The binder covers two elements of the DUF7848 domain-containing protein from Streptomyces shenzhenensis: a helical stretch mixing hydrophobic and charged side chains, and a neighbouring strand. The binder is a nanobody, and both chains are numbered sequentially, without an antibody scheme. All structures and binding outcomes here are computed, and none is measured.

Target sequence: MTAVVRTAAYPALTSRITLDDLPVRRWVECANCIESQDIEHTTEAEAWAEEHHDAHPGHSRFRIVRQTGWRIDPSAEAICGATTLLPLTFIELEKRVVGVDWTGVVVTCDDEPHAGPNHCGPLVIDGQHKGTYHWTASAP

Starting nanobody, the initial running best: EVKLVESGGGLVQPGGSLRLSCAASGSIPIFDIMGWYRQTPGKQRDLVADIDSGGPIIYGDSVKGRFTISRDNTKNTVYLQMNSLKPEDTAVYYCYGFLFRKAEYWGQGTQVTVSS

Step 1 is I51W in CDR2, where Ile51 only grazes target Phe90. What I51W does to predicted binding is weaken it greatly. The variant has no reliable pose. So slight a contact explains little, though tryptophan may disturb the nanobody's own packing.

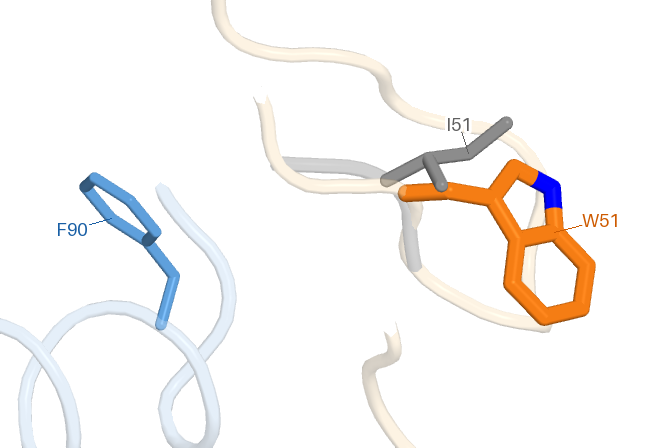
I51W beside target Phe90, with the old side chain gray, the new one orange and the target blue. Each close-up shows one of several predicted models, with close polar atoms joined by dashes; a bond that most other predictions lack is treated as absent in the text.

Step 2 is D52Y. Binder Asp52 hydrogen-bonds to target Thr89 and rests against Phe90. In a word, the prediction for D52Y is worse. Its placement is uncertain, but a bulky ring may not fit where the short polar group sits.

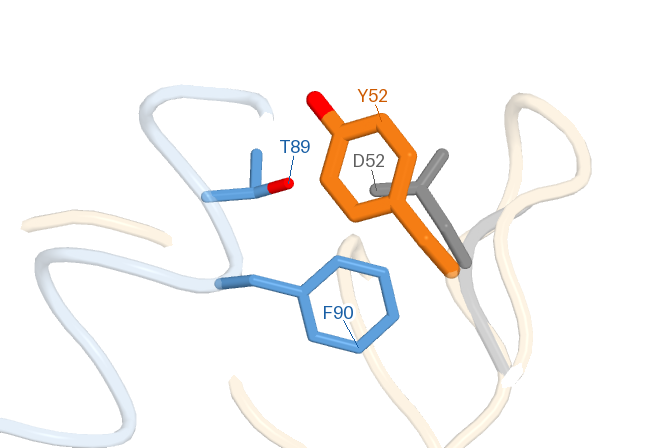
D52Y laid onto the earlier design's pose, with target Thr89 and Phe90.

Step 3 is D32R in CDR1, where Asp32 lies against target Thr89. D32R against this target is computed to be strongly unfavorable. No dependable pose emerges, so either the added length or the reversed charge could be responsible.

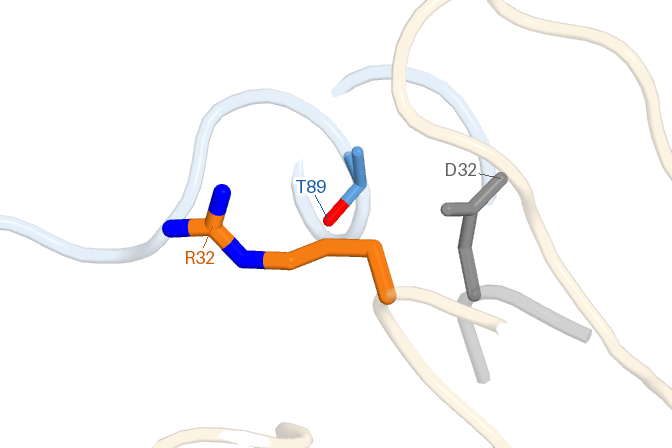
D32R beside target Thr89.

Step 4 is I58S. Binder Ile58 nestles among target Phe90, Leu123 and Tyr133. If I58S is introduced, the predicted verdict is severe impairment. The new contacts cannot be assigned, but serine is probably too small and polar for this hydrophobic patch between helix and strands.

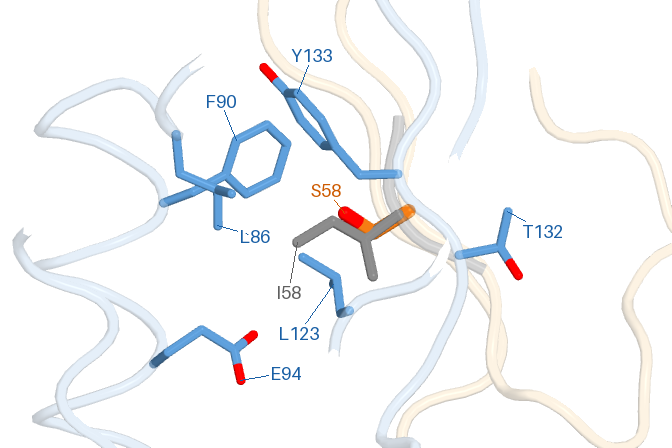
I58S laid onto the earlier design's pose, with target residues including Phe90, Leu123 and Tyr133.

Step 5 is I33Y. Binder Ile33 meets Thr89, Phe90 and Leu93 on the target helix. After I33Y, the nanobody is expected to bind more loosely. Its pose is unresolved, and tyrosine may be too large for this spot.

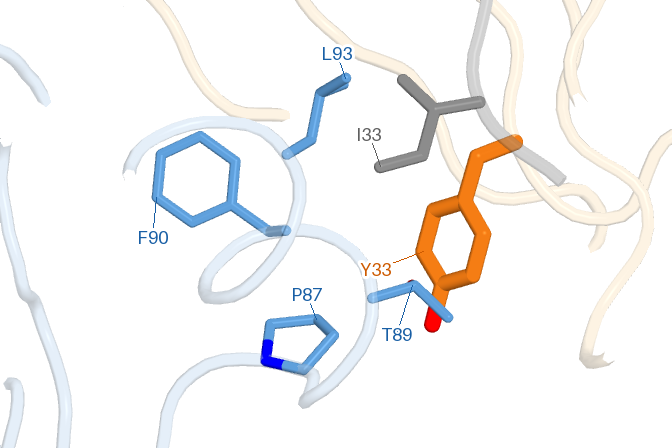
I33Y with target Pro87, Thr89, Phe90 and Leu93.

Step 6, D52V, returns to the aspartate touching target Thr89 and Phe90. The modelled interaction loses strength against the running best. There is no trustworthy pose, but since valine is compact, polarity may matter here as well as size.

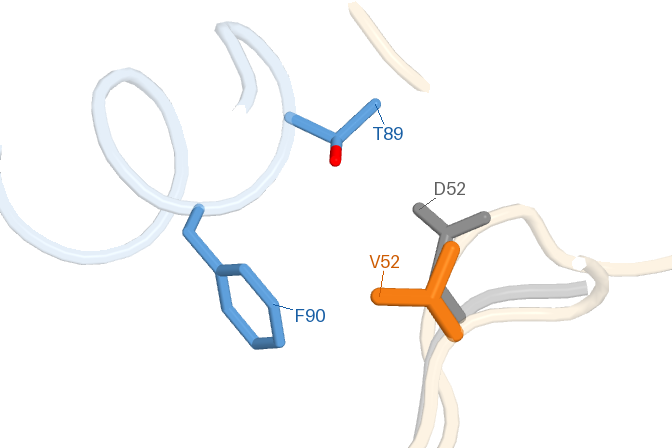
D52V with target Thr89 and Phe90.

Step 7 is P56L in CDR2, where Pro56 leans on target Tyr133. The predicted effect of P56L is to weaken binding. The variant cannot be placed with confidence, and leucine may crowd the loop's approach to the target strand.

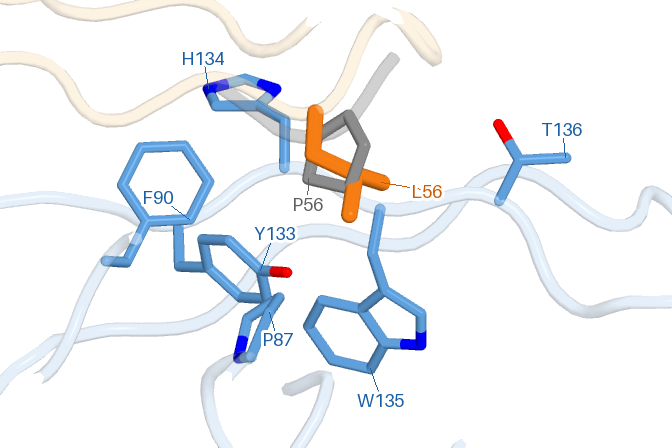
P56L with target residues including Phe90, Tyr133 and His134.

Step 8 is F98D in CDR3, where Phe98 lies across target Glu92, Leu93 and Arg96. Summed up in a word, F98D is predicted to be worse, so the starting design remains the running best. The pose is uncertain, but aspartate presumably gives up the ring's broad contact and brings negative charge near target Glu92.

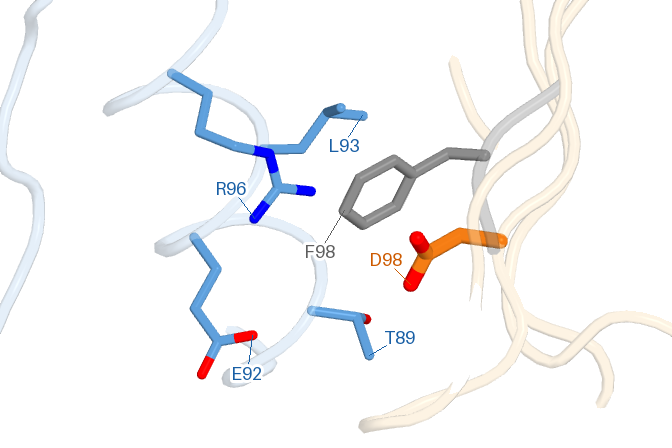
F98D with target Thr89, Glu92, Leu93 and Arg96.

Step 9 is I57M. Binder Ile57 shares a backbone-to-backbone hydrogen bond with target His134. I57M against this target is computed to be favorable, and it joins the running best. Methionine keeps that bond and also packs against His134, while binder Lys64 gains contact with target Thr132. The longer, flexible side chain probably reaches surface that isoleucine cannot.

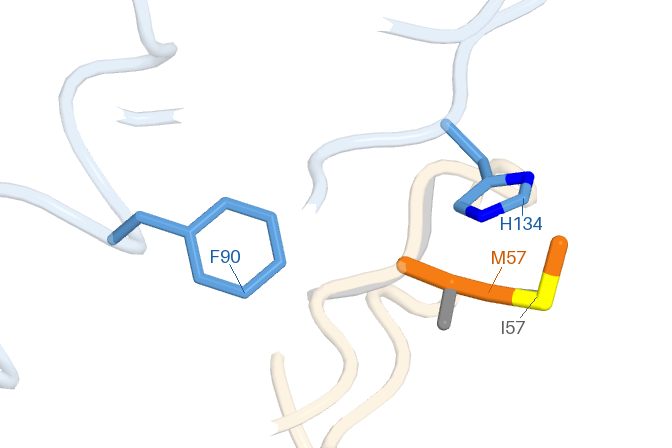
I57M with target Phe90 and His134.

Step 10, P56G, replaces the proline resting on target Tyr133. With P56G introduced, the predicted verdict is improvement, and the edit is carried forward. Glycine only brushes target Phe90, Tyr133 and His134, while target Thr89 loses its contact with binder Asp32 and its hydrogen bond with binder Asp52. These contacts do not explain the gain, though glycine's backbone freedom may let the loop settle beside the strand.

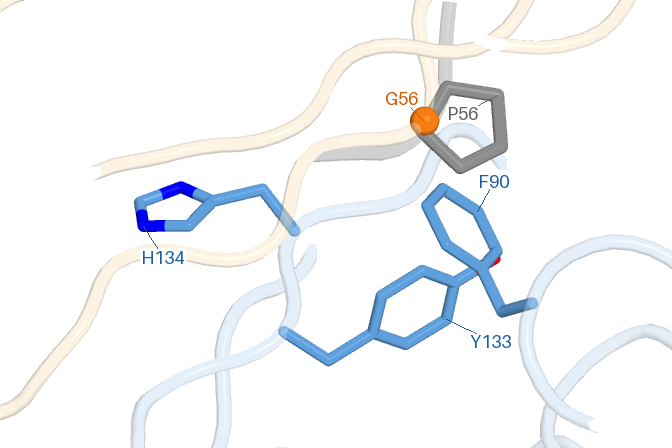
P56G with target Phe90, Tyr133 and His134.

Step 11, F98Y, adds a hydroxyl to the ring covering target Glu92, Leu93 and Arg96. After F98Y, the nanobody is expected to bind about as before, and the edit is not kept. Tyrosine touches the same residues, and binder Arg101 gains a salt bridge with target Glu92. The shared aromatic ring seems to be what counts.

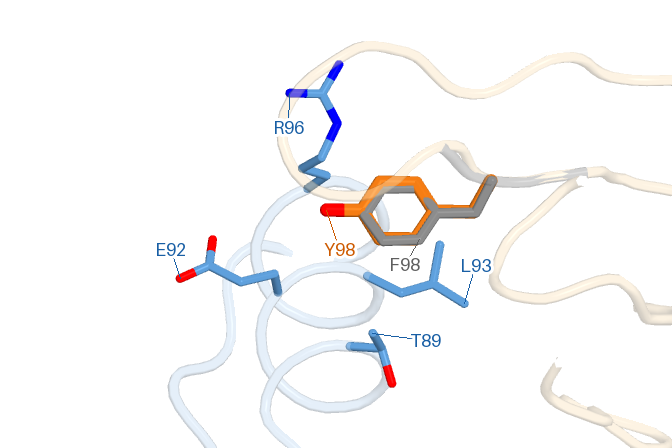
F98Y with target Thr89, Glu92, Leu93 and Arg96.

Step 12, I33V, shortens the side chain facing target Thr89, Phe90 and Leu93. The modelled interaction roughly keeps the strength of the running best, which stays unchanged. Valine holds the same contacts, and binder Tyr37 gains a hydrogen bond to target Glu94. Either compact branched side chain appears sufficient.

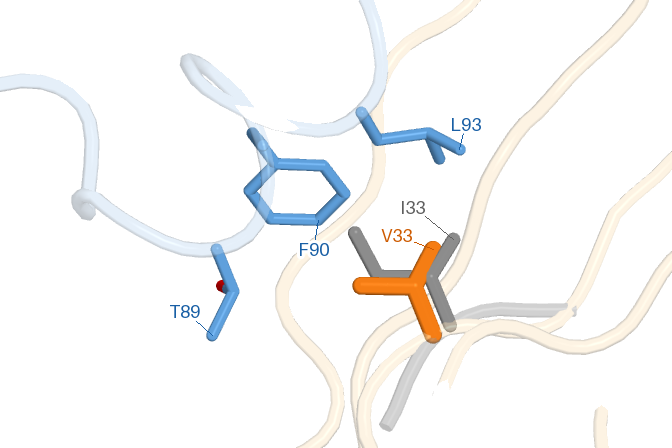
I33V with target Thr89, Phe90 and Leu93.

Step 13 is A103W in CDR3, where Ala103 just reaches target Arg96. What A103W does to predicted binding is weaken it. Tryptophan finds no lasting target contact. Binder Arg101 now touches target Thr89, but binder Phe100 leaves target Leu88, Thr89 and Glu92, suggesting that the added bulk rearranges the loop.

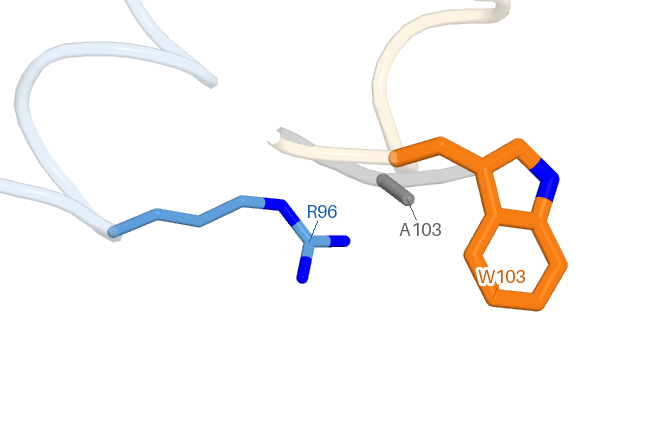
A103W beside target Arg96.

Step 14 combines P29S, R101G and E104V. In the binder, Pro29 has no stable target contact, Arg101 grazes target Arg96, and Glu104 forms a salt bridge with that same arginine. In a word, the prediction is better, and all three edits are carried forward.

Binder Ser29 still lacks a stable contact, Gly101 still grazes target Arg96, and Val104 packs against target Leu93, Arg96 and Val97. Binder Phe98 also reaches target Thr89. Hydrophobic cover may suit this end of the helix better than a salt bridge, but no single edit can be credited.

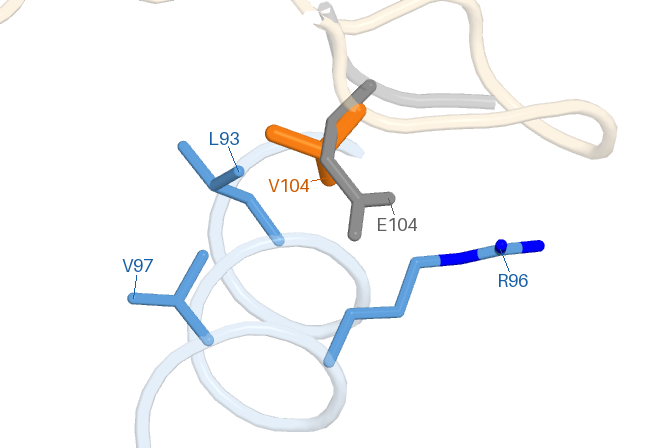
E104V with target Leu93, Arg96 and Val97.

Step 15 is F98L. Binder Phe98 now spans target Thr89, Glu92, Leu93 and Arg96. F98L against this target is computed to be unfavorable. Leucine retains only Thr89 and Leu93, and binder Phe100 loses its hold on the helix. New contacts from binder Leu47 and Ile58 to target Trp102, and from Ile58 to target Leu86, do not compensate. An aromatic ring here may both cover the helix and position binder Phe100.

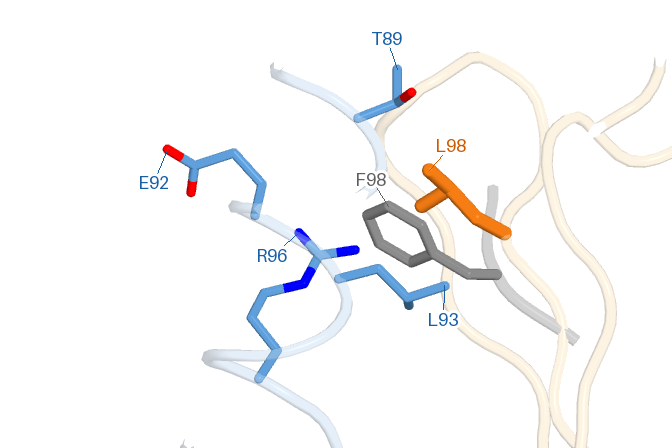
F98L with target Thr89, Glu92, Leu93 and Arg96.

Step 16 combines D52W, G55L and F100D. In the binder, Asp52 rests on target Phe90, Gly55 skims target His134, and Phe100 covers target Leu88, Thr89 and Glu92. If these edits are introduced, the predicted verdict is severe impairment.

Trp52 meets target Pro87, Phe90 and Tyr133, and Leu55 meets target Thr136, but Asp100 makes no consistent contact. Binder Lys64 picks up target Thr132, while binder Ile33 and Asp50 lose target Thr89 and Phe90, respectively. Removing the ring at 100 and enlarging 52 are both plausible causes, which this step cannot separate.

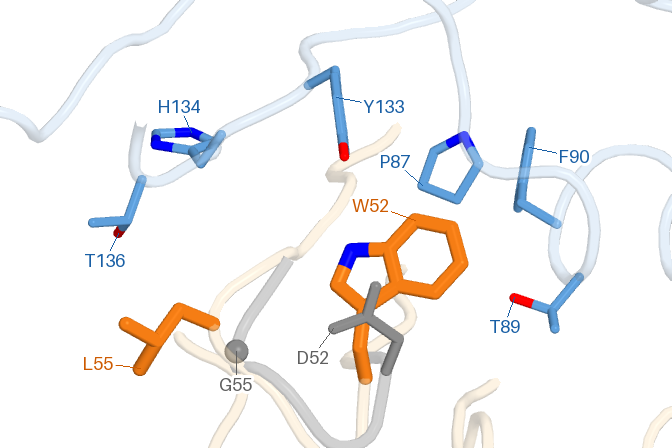
D52W and G55L with target residues including Pro87, Phe90, Tyr133 and Thr136.

Step 17 combines G56P, F100Y and K102E. Binder Gly56 brushes target Phe90, Tyr133 and His134, binder Phe100 covers target Leu88, Thr89 and Glu92, and binder Lys102 makes a backbone hydrogen bond to target Arg96. The modelled interaction loses strength against the running best, and the edits are dropped.

Pro56 presses on target Phe90 and Tyr133, while Tyr100 and Glu102 keep their predecessors' contacts. Hydrogen bonds form from binder Asp52 to target Thr89 and from binder Asp61 to the backbone of target Gly131. The contacts do not account for the loss. A cost from proline would agree with step 10, but the other edits may contribute.

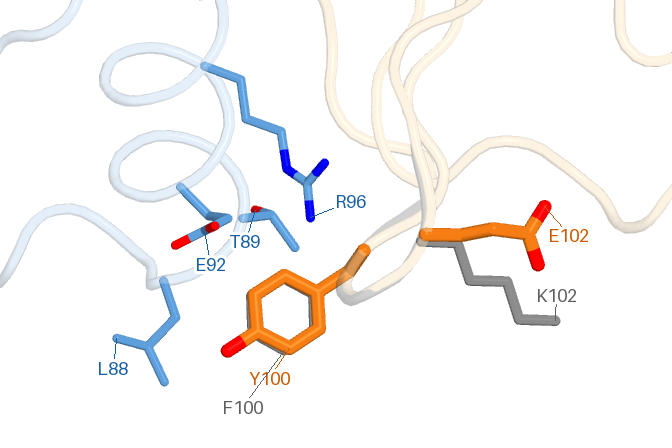
F100Y and K102E with target Leu88, Thr89, Glu92 and Arg96.

The overall best is the step 14 design, carrying P29S, P56G, I57M, R101G and E104V. It is predicted to bind far better than the start, with a confidently modelled interface.

Final sequence: EVKLVESGGGLVQPGGSLRLSCAASGSISIFDIMGWYRQTPGKQRDLVADIDSGGGMIYGDSVKGRFTISRDNTKNTVYLQMNSLKPEDTAVYYCYGFLFGKAVYWGQGTQVTVSS

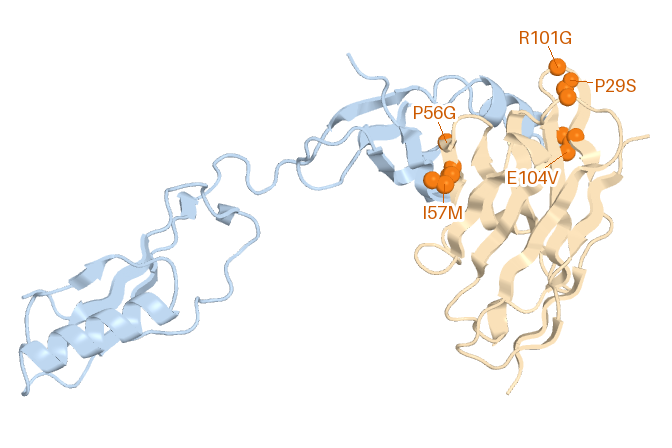
The whole final complex, with the target pale blue, the binder pale orange and side chains that differ from the start as orange spheres.

Along the target helix, the predictions favor hydrophobic cover: isoleucine or valine at binder position 33, an aromatic ring at 98, and Phe100 kept in place. Binder Tyr37, Tyr96, Val104 and Trp106 extend this cover over target Leu93 and Val97, although Val104 is tested only alongside other edits.

Along the target strand, they favor backbone pairing from binder positions 57 and 59 to target His134 and Thr132, with methionine at 57, glycine at 56 and a hydrophobic Ile58 bridging to the helix. They also favor keeping the binder's Asp32, Ile51 and Asp52. They argue against bulky rings at 33, 51, 52 and 103, leucine at 56, serine at 58 and nonaromatic residues at 98, and against gaining peripheral contacts at the expense of CDR3's hold on the helix.